Substitutions in a minibinder against Lactococcus precorrin-2 dehydrogenase

The binder covers a surface of Lactococcus precorrin-2 dehydrogenase made of helices rich in lysine and arginine, together with nearby strands and loops. Structures and binding outcomes alike are computed, not measured.

Target sequence: MIPILYDLRDTKILVIGGGKVATRKILRLSQENADITVIAPDISQTIASLVSANKILRRPFQIGDTTGYDMIFICTSDQLTNQKIVKEIQPYQLLNDTTNHDKSTFFSMAEIDYKNIKITLSSGGLNPSEIKKIKEKLVTFLHEKN

Starting binder, 66 residues: DLPKKVADYLAGGDEVVTEEEGEAALDALAEKLGMTFDEFMQLVQKNYKNINSADKFYQFFKKLLQ

This is the structural model for those sequences.
Amino acid sequence: MIPILYDLRDTKILVIGGGKVATRKILRLSQENADITVIAPDISQTIASLVSANKILRRPFQIGDTTGYDMIFICTSDQLTNQKIVKEIQPYQLLNDTTNHDKSTFFSMAEIDYKNIKITLSSGGLNPSEIKKIKEKLVTFLHEKN
Amino acid sequence: DLPKKVADYLAGGDEVVTEEEGEAALDALAEKLGMTFDEFMQLVQKNYKNINSADKFYQFFKKLLQ
């Protein structure tokens, strides 16, 4: 895995799920002017306020739904559905499976904003306690610098 | 520290807090504030331009609990 800055403006994003996990992911993605489509039988009111109604499909996932999307977020706990999604993902598509780290092809990194600089930290999701410790030390160090 | 964990969850990507831990912390903070999940997330959304980092989330949530 390599760290990158990725421009979401022309990226077609599919979020599968409409609950609390999906809401958190969509809140962050919506700040980047991303093209977000959501598929879930039940959609939180916050998602409905963040995503245009014509980009919300109020139904379960169906085989073929990932076609034409660049980036897919699995935000449901239905293991059978999630297995179907993972099976149809093509090599060019980026996958974030919030329920199974081993299936994800990318992860969101921890962020520190310092002036106009973004500092990012990652362990590939493997060591959250150590990432938290290092993040706290860096924030303290940066507050000691003007 | 409940405000700190929620701040880390919202700003930490996939690295700092698990989805299970983050969701539980978020629900607990919303409950302390007398808010539903959607009310809390809409409050965050409304203020996002001004509180879009872990430190800013943390200070914002601490102030709300005062």
């Amino acid at each position: 895995m390599i760290p990158i800055l990725y421009d979401l403006r022309d990226t077609k994003i599919l979020v599968i799920g409409g609950g609390k996990v999906a809401t958190r992911k969509i809140l962050r993605l919506s700040q980047e002017n991303a093209d977000i489509t959501v598929i879930a039988p039940d959609i939180s009111q916050t998602i409905a306020s963040l995503v245009s109604a014509n980009k919300i499909l109020r139904r379960p996932f169906q085989i073929g739904d990932t076609t034409g999307y660049d980036m897919i977020f699995i935000c449901t706990s239905d293991q059978l559905t999630n297995q179907k999604i993972v099976k149809e993902i093509q090599p060019y598509q980026l996958l974030n499976d919030t329920t199974n780290h081993d299936k994800s092809t990318f992860f969101s990194m921890a962020e520190i904003d310092y002036k106009n600089i973004k500092i990012t930290l990652s362990s590939g999701g493997l060591n959250p306690s150590e990432i938290k410790k290092i993040k706290e030390k860096l924030v303290t160090f940066l507050h000691e610098k003007n | 520290d409940l405000p700190k964990k929620v701040a880390d969850y919202l700003a930490g990507g996939d690295e700092v807090v698990t989805e299970e831990e983050g969701e539980a912390a978020l629900d607990a903070l919303a409950e302390k504030l007398g808010m539903t999940f959607d009310e809390f997330m809409q409050l965050v959304q409304k203020n996002y331009k001004n509180i879009n980092s872990a430190d800013k989330f943390y200070q914002f949530f601490k102030k709300l609990l005062q």

Each candidate makes one substitution in the working design, the best binder so far.

1. E to D at position 23 shortens a side chain in the binder's second helix that rests against target K20. Predicted binding shows a loss relative to the working design. D23 only grazes K20 and V21, so the same charge with less reach seems insufficient. E23 stays.

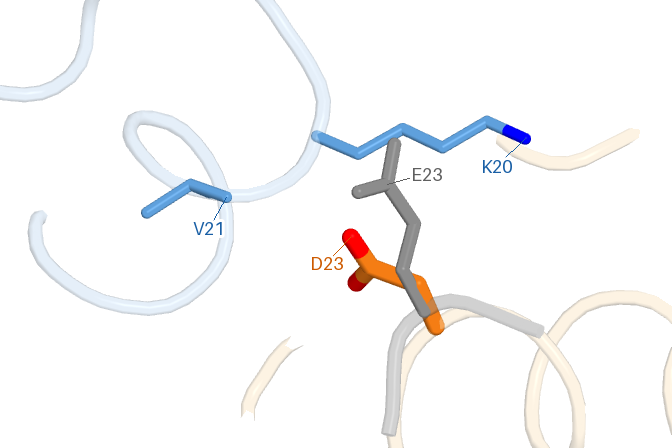
E to D at position 23 near K20 and V21, with the old side chain gray, the new one orange and target residues blue. Here and below, any dashes link polar atoms that lie close in one sampled model; a bond that most other predictions lack is treated as absent in the text.

2. D to E at position 55 lengthens a fourth-helix residue that brushes target V139 and H143. The modelled interaction is preserved. E55 makes no lasting contact, which suggests a peripheral position, and D55 stays.

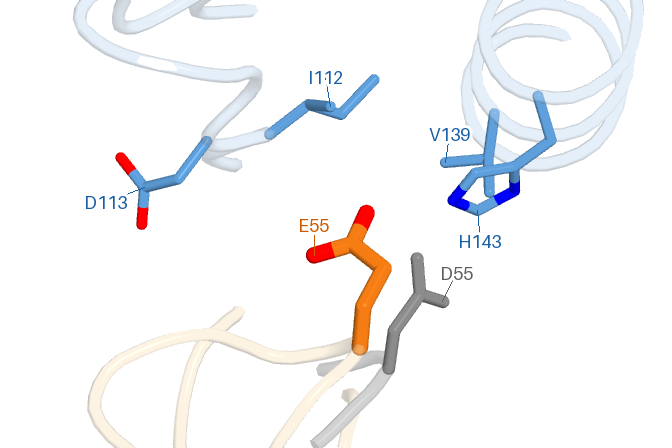
D to E at position 55, with target I112, D113, V139 and H143.

3. V to L at position 16 enlarges a binder loop residue lying against target K132. The substitution makes the predicted interaction stronger. L16 also reaches A110, I131 and K135, and binder D8 gains a salt bridge to K135. The longer side chain probably fills this site better, and it joins the working design.

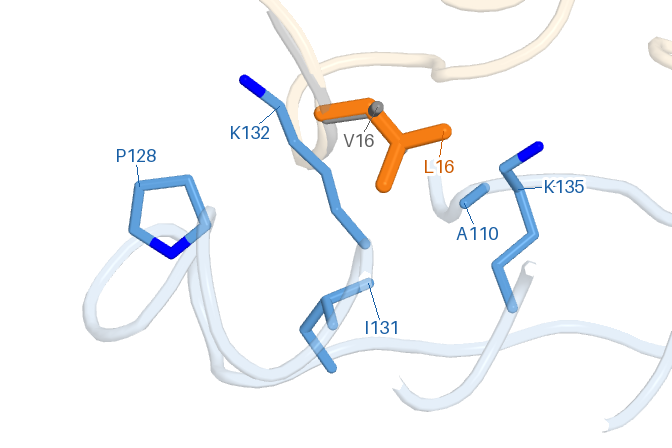
V to L at position 16, with target A110, I131, K132 and K135.

4. L to F at position 10 puts a ring in the first helix, where leucine leans on target R24. The computed result is parity with the working design. F10 leans on the same arginine, while binder G13 loses its backbone hydrogen bond to it. The ring appears to add no net benefit here, so L10 stays.

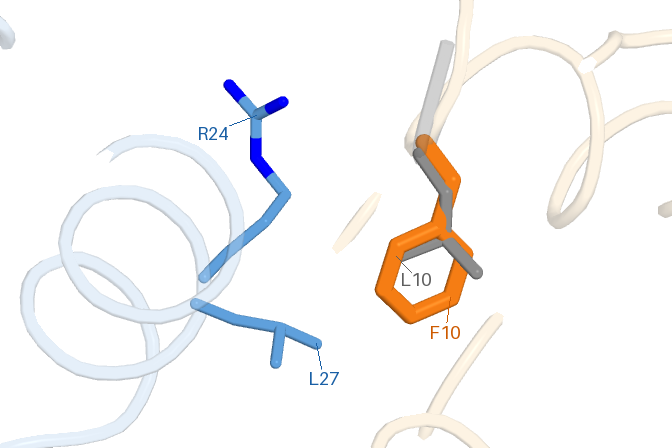
L to F at position 10, with target R24 and L27.

5. F to Y at position 60 adds a hydroxyl to a fourth-helix residue with no persistent target contact. Predicted binding is maintained. Y60 is likewise away from the target, which probably explains this, and F60 stays.

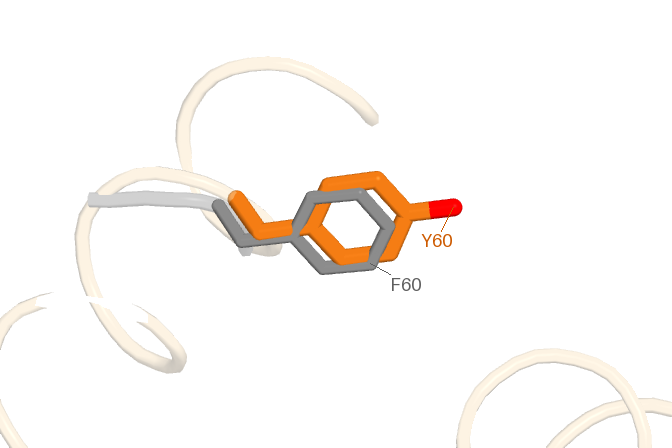
F to Y at position 60, with no target residue close enough to draw.

6. E to Q at position 23 removes the charge from the side chain resting on target K20. The modelled interaction is neither stronger nor weaker. Q23 keeps that contact and hydrogen bonds to the K20 backbone. Taken with the aspartate result, this suggests that length matters more than charge. E23 stays.

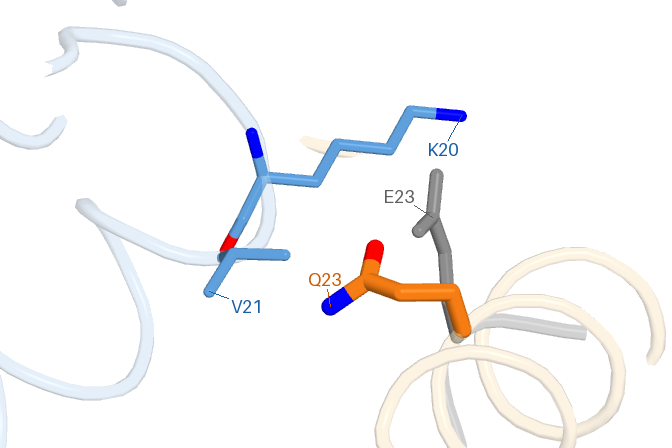
E to Q at position 23, with target K20 and V21.

7. G to L at position 13 adds a side chain to a loop residue whose backbone hydrogen bonds to target R24. The result is a large loss in predicted binding. L13 touches A110 and E111, but the R24 bond disappears, as do hydrogen bonds from binder A11 to target E111 and binder D14 to target N96. The loop probably needs glycine's small size or backbone freedom, and G13 stays.

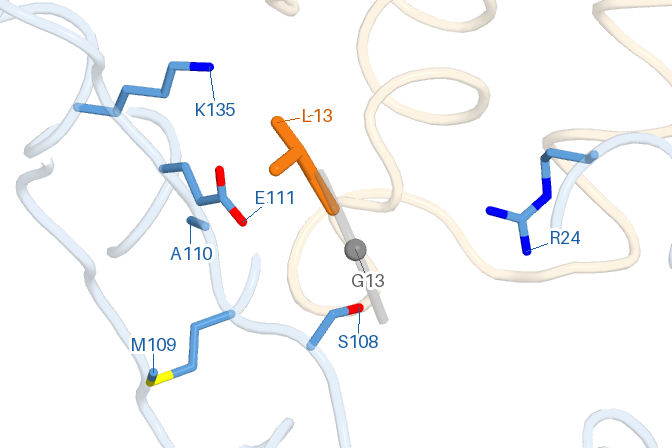
G to L at position 13, with target R24, A110 and E111.

8. E to L at position 19 replaces a second-helix residue that touches target V21 and forms a salt bridge with R24. The predicted interaction is weakened. L19 only skims R24 and T98, apparently replacing neither the charge pair nor the packing in this setting. E19 stays.

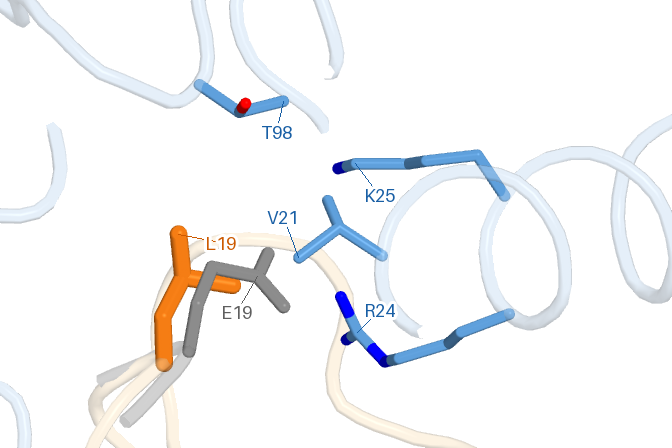
E to L at position 19, with target V21, R24, K25 and T98.

9. A to H at position 11 enlarges a first-helix residue that shares a backbone hydrogen bond with target E111. The substitution makes modelled binding weaker. H11 loses that bond and sits only loosely near R28, E111 and D113, while binder G13 lets go of R24. The polar ring seems to disturb the loop without finding a partner. A11 stays.

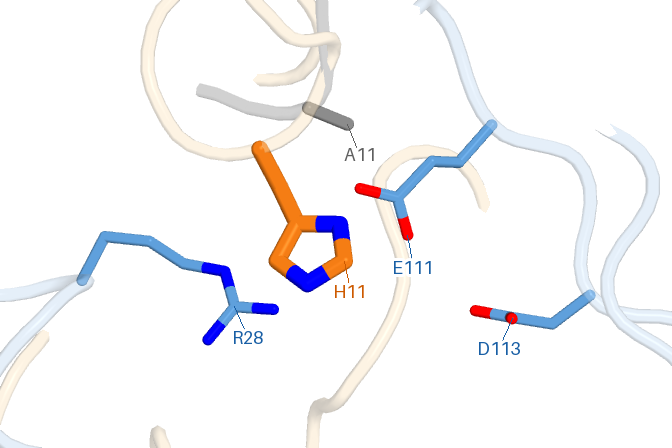
A to H at position 11, with target R28, E111 and D113.

10. L to D at position 16 puts a charge where leucine contacts target A110, I131, K132 and K135. Predicted binding is on a par with the working design. D16 keeps the A110 contact, hydrogen bonds to the E111 backbone and forms a salt bridge with K135. These polar contacts plausibly offset the lost packing. L16 stays.

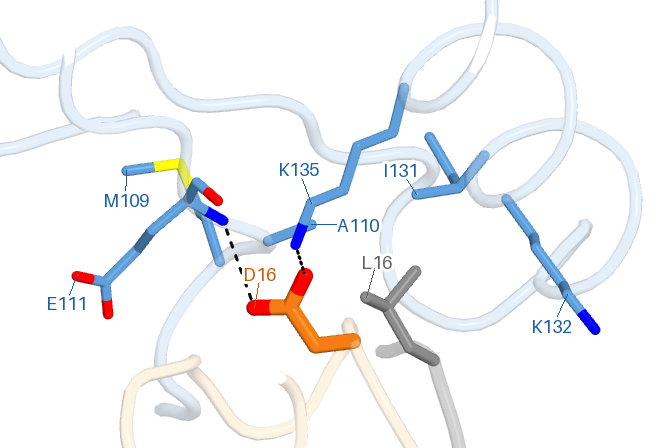
L to D at position 16, with target A110, E111, I131, K132 and K135.

11. L to H at position 10 makes the residue leaning on target R24 more polar. The computed interaction is weakened. H10 gains a backbone hydrogen bond to R28 but no longer lies against R24, and binder G13 loses its bond to that arginine. A nonpolar side chain seems better suited to covering R24, and L10 stays.

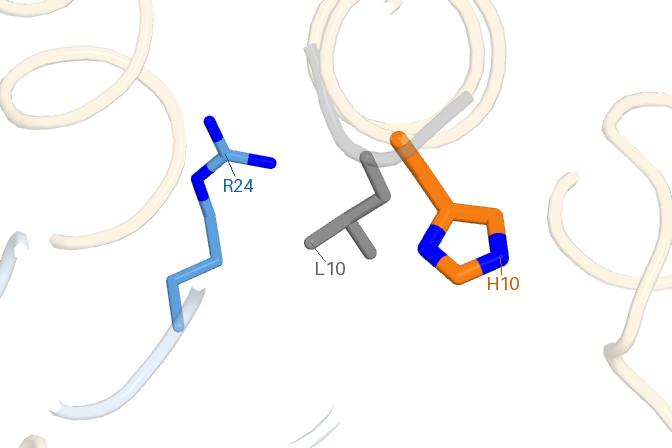
L to H at position 10, with target R24.

12. D to E at position 38 lengthens a third-helix residue that hydrogen bonds to the backbone of target Q45 and T46 and to the T46 side chain. Predicted binding is weaker. E38 keeps those bonds and touches S44, but its own backbone bond to T46 goes, and binder Q42 and V44 lose contact with target T46 and L27, respectively. The extra length may nudge the helix away. D38 stays.

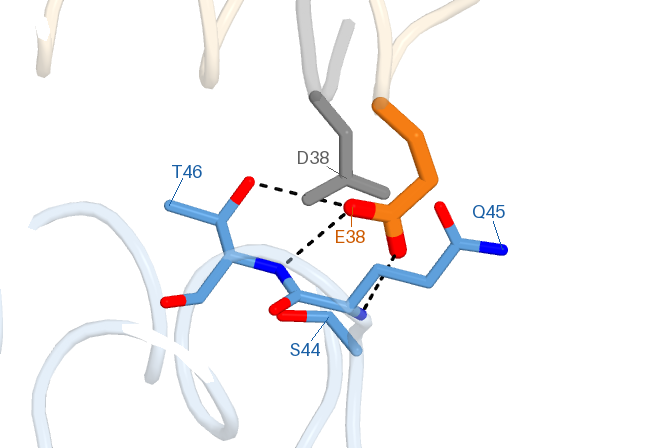
D to E at position 38, with target S44, Q45 and T46.

13. A to F at position 11 places a large nonpolar ring on the residue whose backbone bonds to target E111. The result is a predicted gain over the working design. F11 lies against R28, and binder L10 gains a backbone hydrogen bond to that arginine, although the G13 bond to R24 is lost. Phenylalanine probably covers the arginine better than the smaller, polar histidine does. F11 is carried forward.

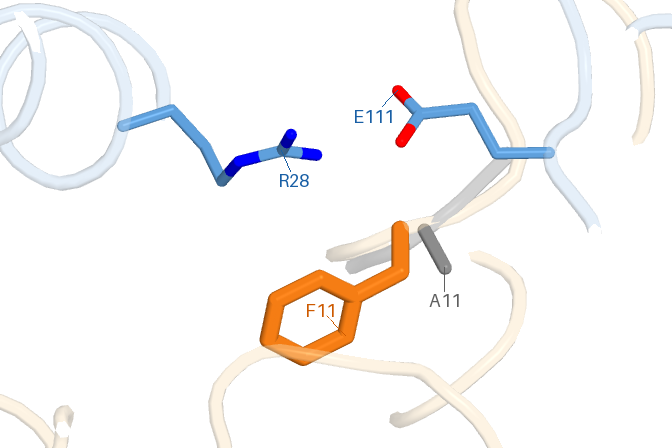
A to F at position 11, with target R28 and E111.

14. N to K at position 52 adds a positive charge to a loop residue at the edge of target D113. The modelled interaction is weakened. K52 remains just as marginal and forms no salt bridge, so the contacts do not explain the loss. N52 stays.

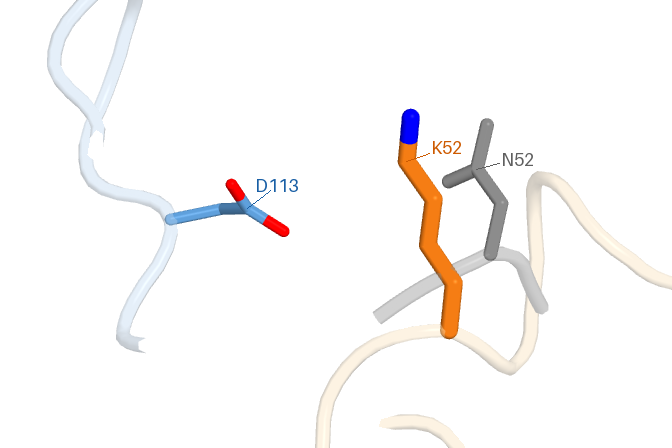
N to K at position 52, with target D113.

15. F to I at position 11 exchanges the ring against target R28 for a branched aliphatic side chain. This makes the predicted interaction weaker. I11 hardly reaches R28 or E111, and binder L10 loses its hold on R24 and R28. Hydrophobicity alone seems insufficient without the ring's reach and flat face. F11 stays.

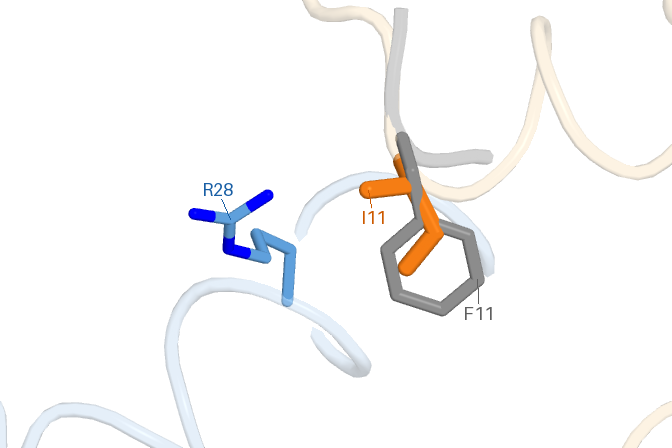
F to I at position 11, with target R28.

16. L to F at position 10 returns, now beside F11, replacing a leucine that touches target R24 and bonds through its backbone to R28. Computed binding shows a gain. F10 keeps both contacts, and binder M41 now also meets R24. Since this substitution was neutral beside A11, its benefit appears to depend on F11, perhaps because the rings settle together against the arginines. F10 is carried forward.

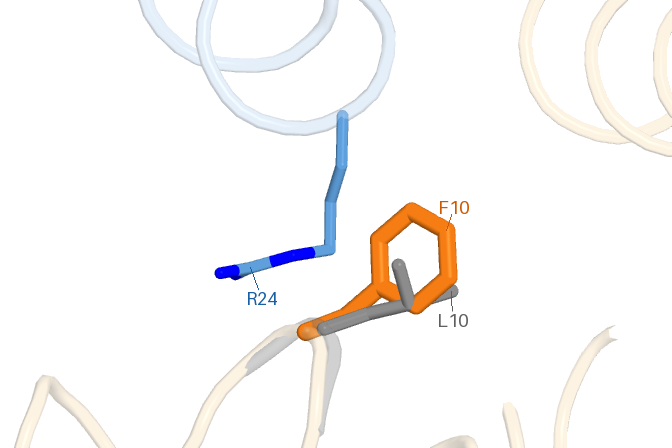
L to F at position 10, with target R24.

17. Y to E at position 9 replaces a first-helix tyrosine that lies against target R24 and hydrogen bonds to it through both side chain and backbone. The predicted interaction is greatly weakened. E9 still touches R24 and forms a salt bridge, but those hydrogen bonds are gone. A charge pair seems a poor substitute for the tyrosine's ring and bonding, and Y9 stays.

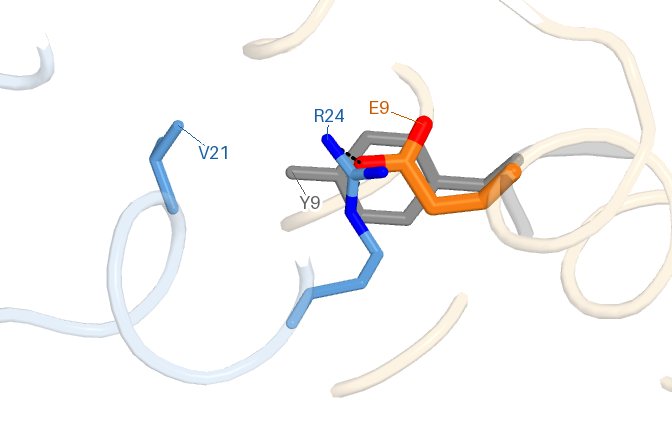
Y to E at position 9, with target V21 and R24.

18. E to L at position 19 returns with F10 and F11 present, again replacing the residue that touches target V21 and pairs with R24. Modelled binding is neither stronger nor weaker. This time L19 sits firmly against V21 and T98, which may compensate for the salt bridge as its loose fit in candidate 8 could not. E19 stays.

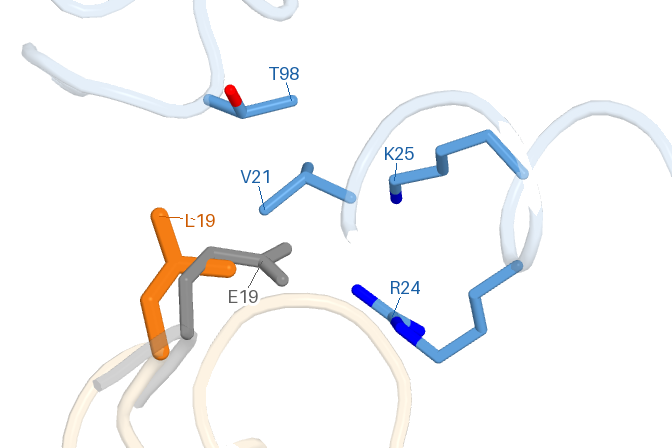
E to L at position 19, with target V21, R24, K25 and T98.

The best design comes from candidate 16 and combines V to L at position 16, A to F at position 11 and L to F at position 10. It is predicted to bind far better than the start, with a confidently modelled interface.

Final binder: DLPKKVADYFFGGDELVTEEEGEAALDALAEKLGMTFDEFMQLVQKNYKNINSADKFYQFFKKLLQ

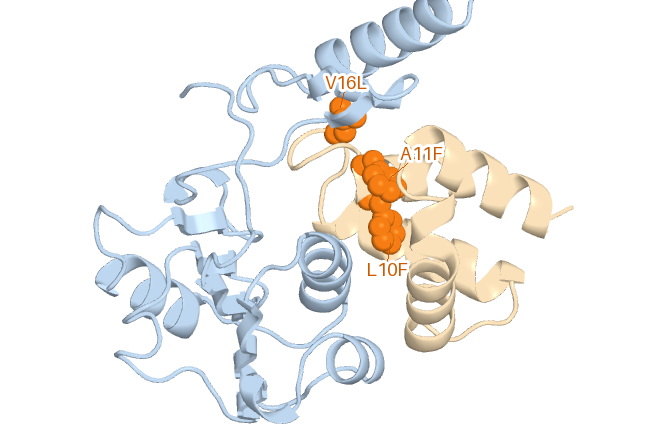
The final complex, with the target pale blue, the binder pale orange and side chains that differ from the start as orange spheres.

The predictions favor aromatic side chains against target R24 and R28: tyrosine at binder position 9 and phenylalanine at 10 and 11, with F10 helping only once F11 is present. In the following loop they favor glycine at 13, and at 16 either leucine for packing or aspartate to pair with target K135. Binder D14 and E15 hydrogen bond to the target around S108 and S123, but neither is varied.

Along the target's helices, the predictions favor the length of glutamate or glutamine at binder position 23 and the short aspartate at 38. Glutamate is the safer choice at 19, since leucine matches it only in the later design. Positions 55 and 60 tolerate the conservative changes tried. They disfavor leucine at 13, histidine at 10 or 11, isoleucine at 11 and lysine at 52. Despite the target's positive charge, they also strongly disfavor trading Y9 for glutamate.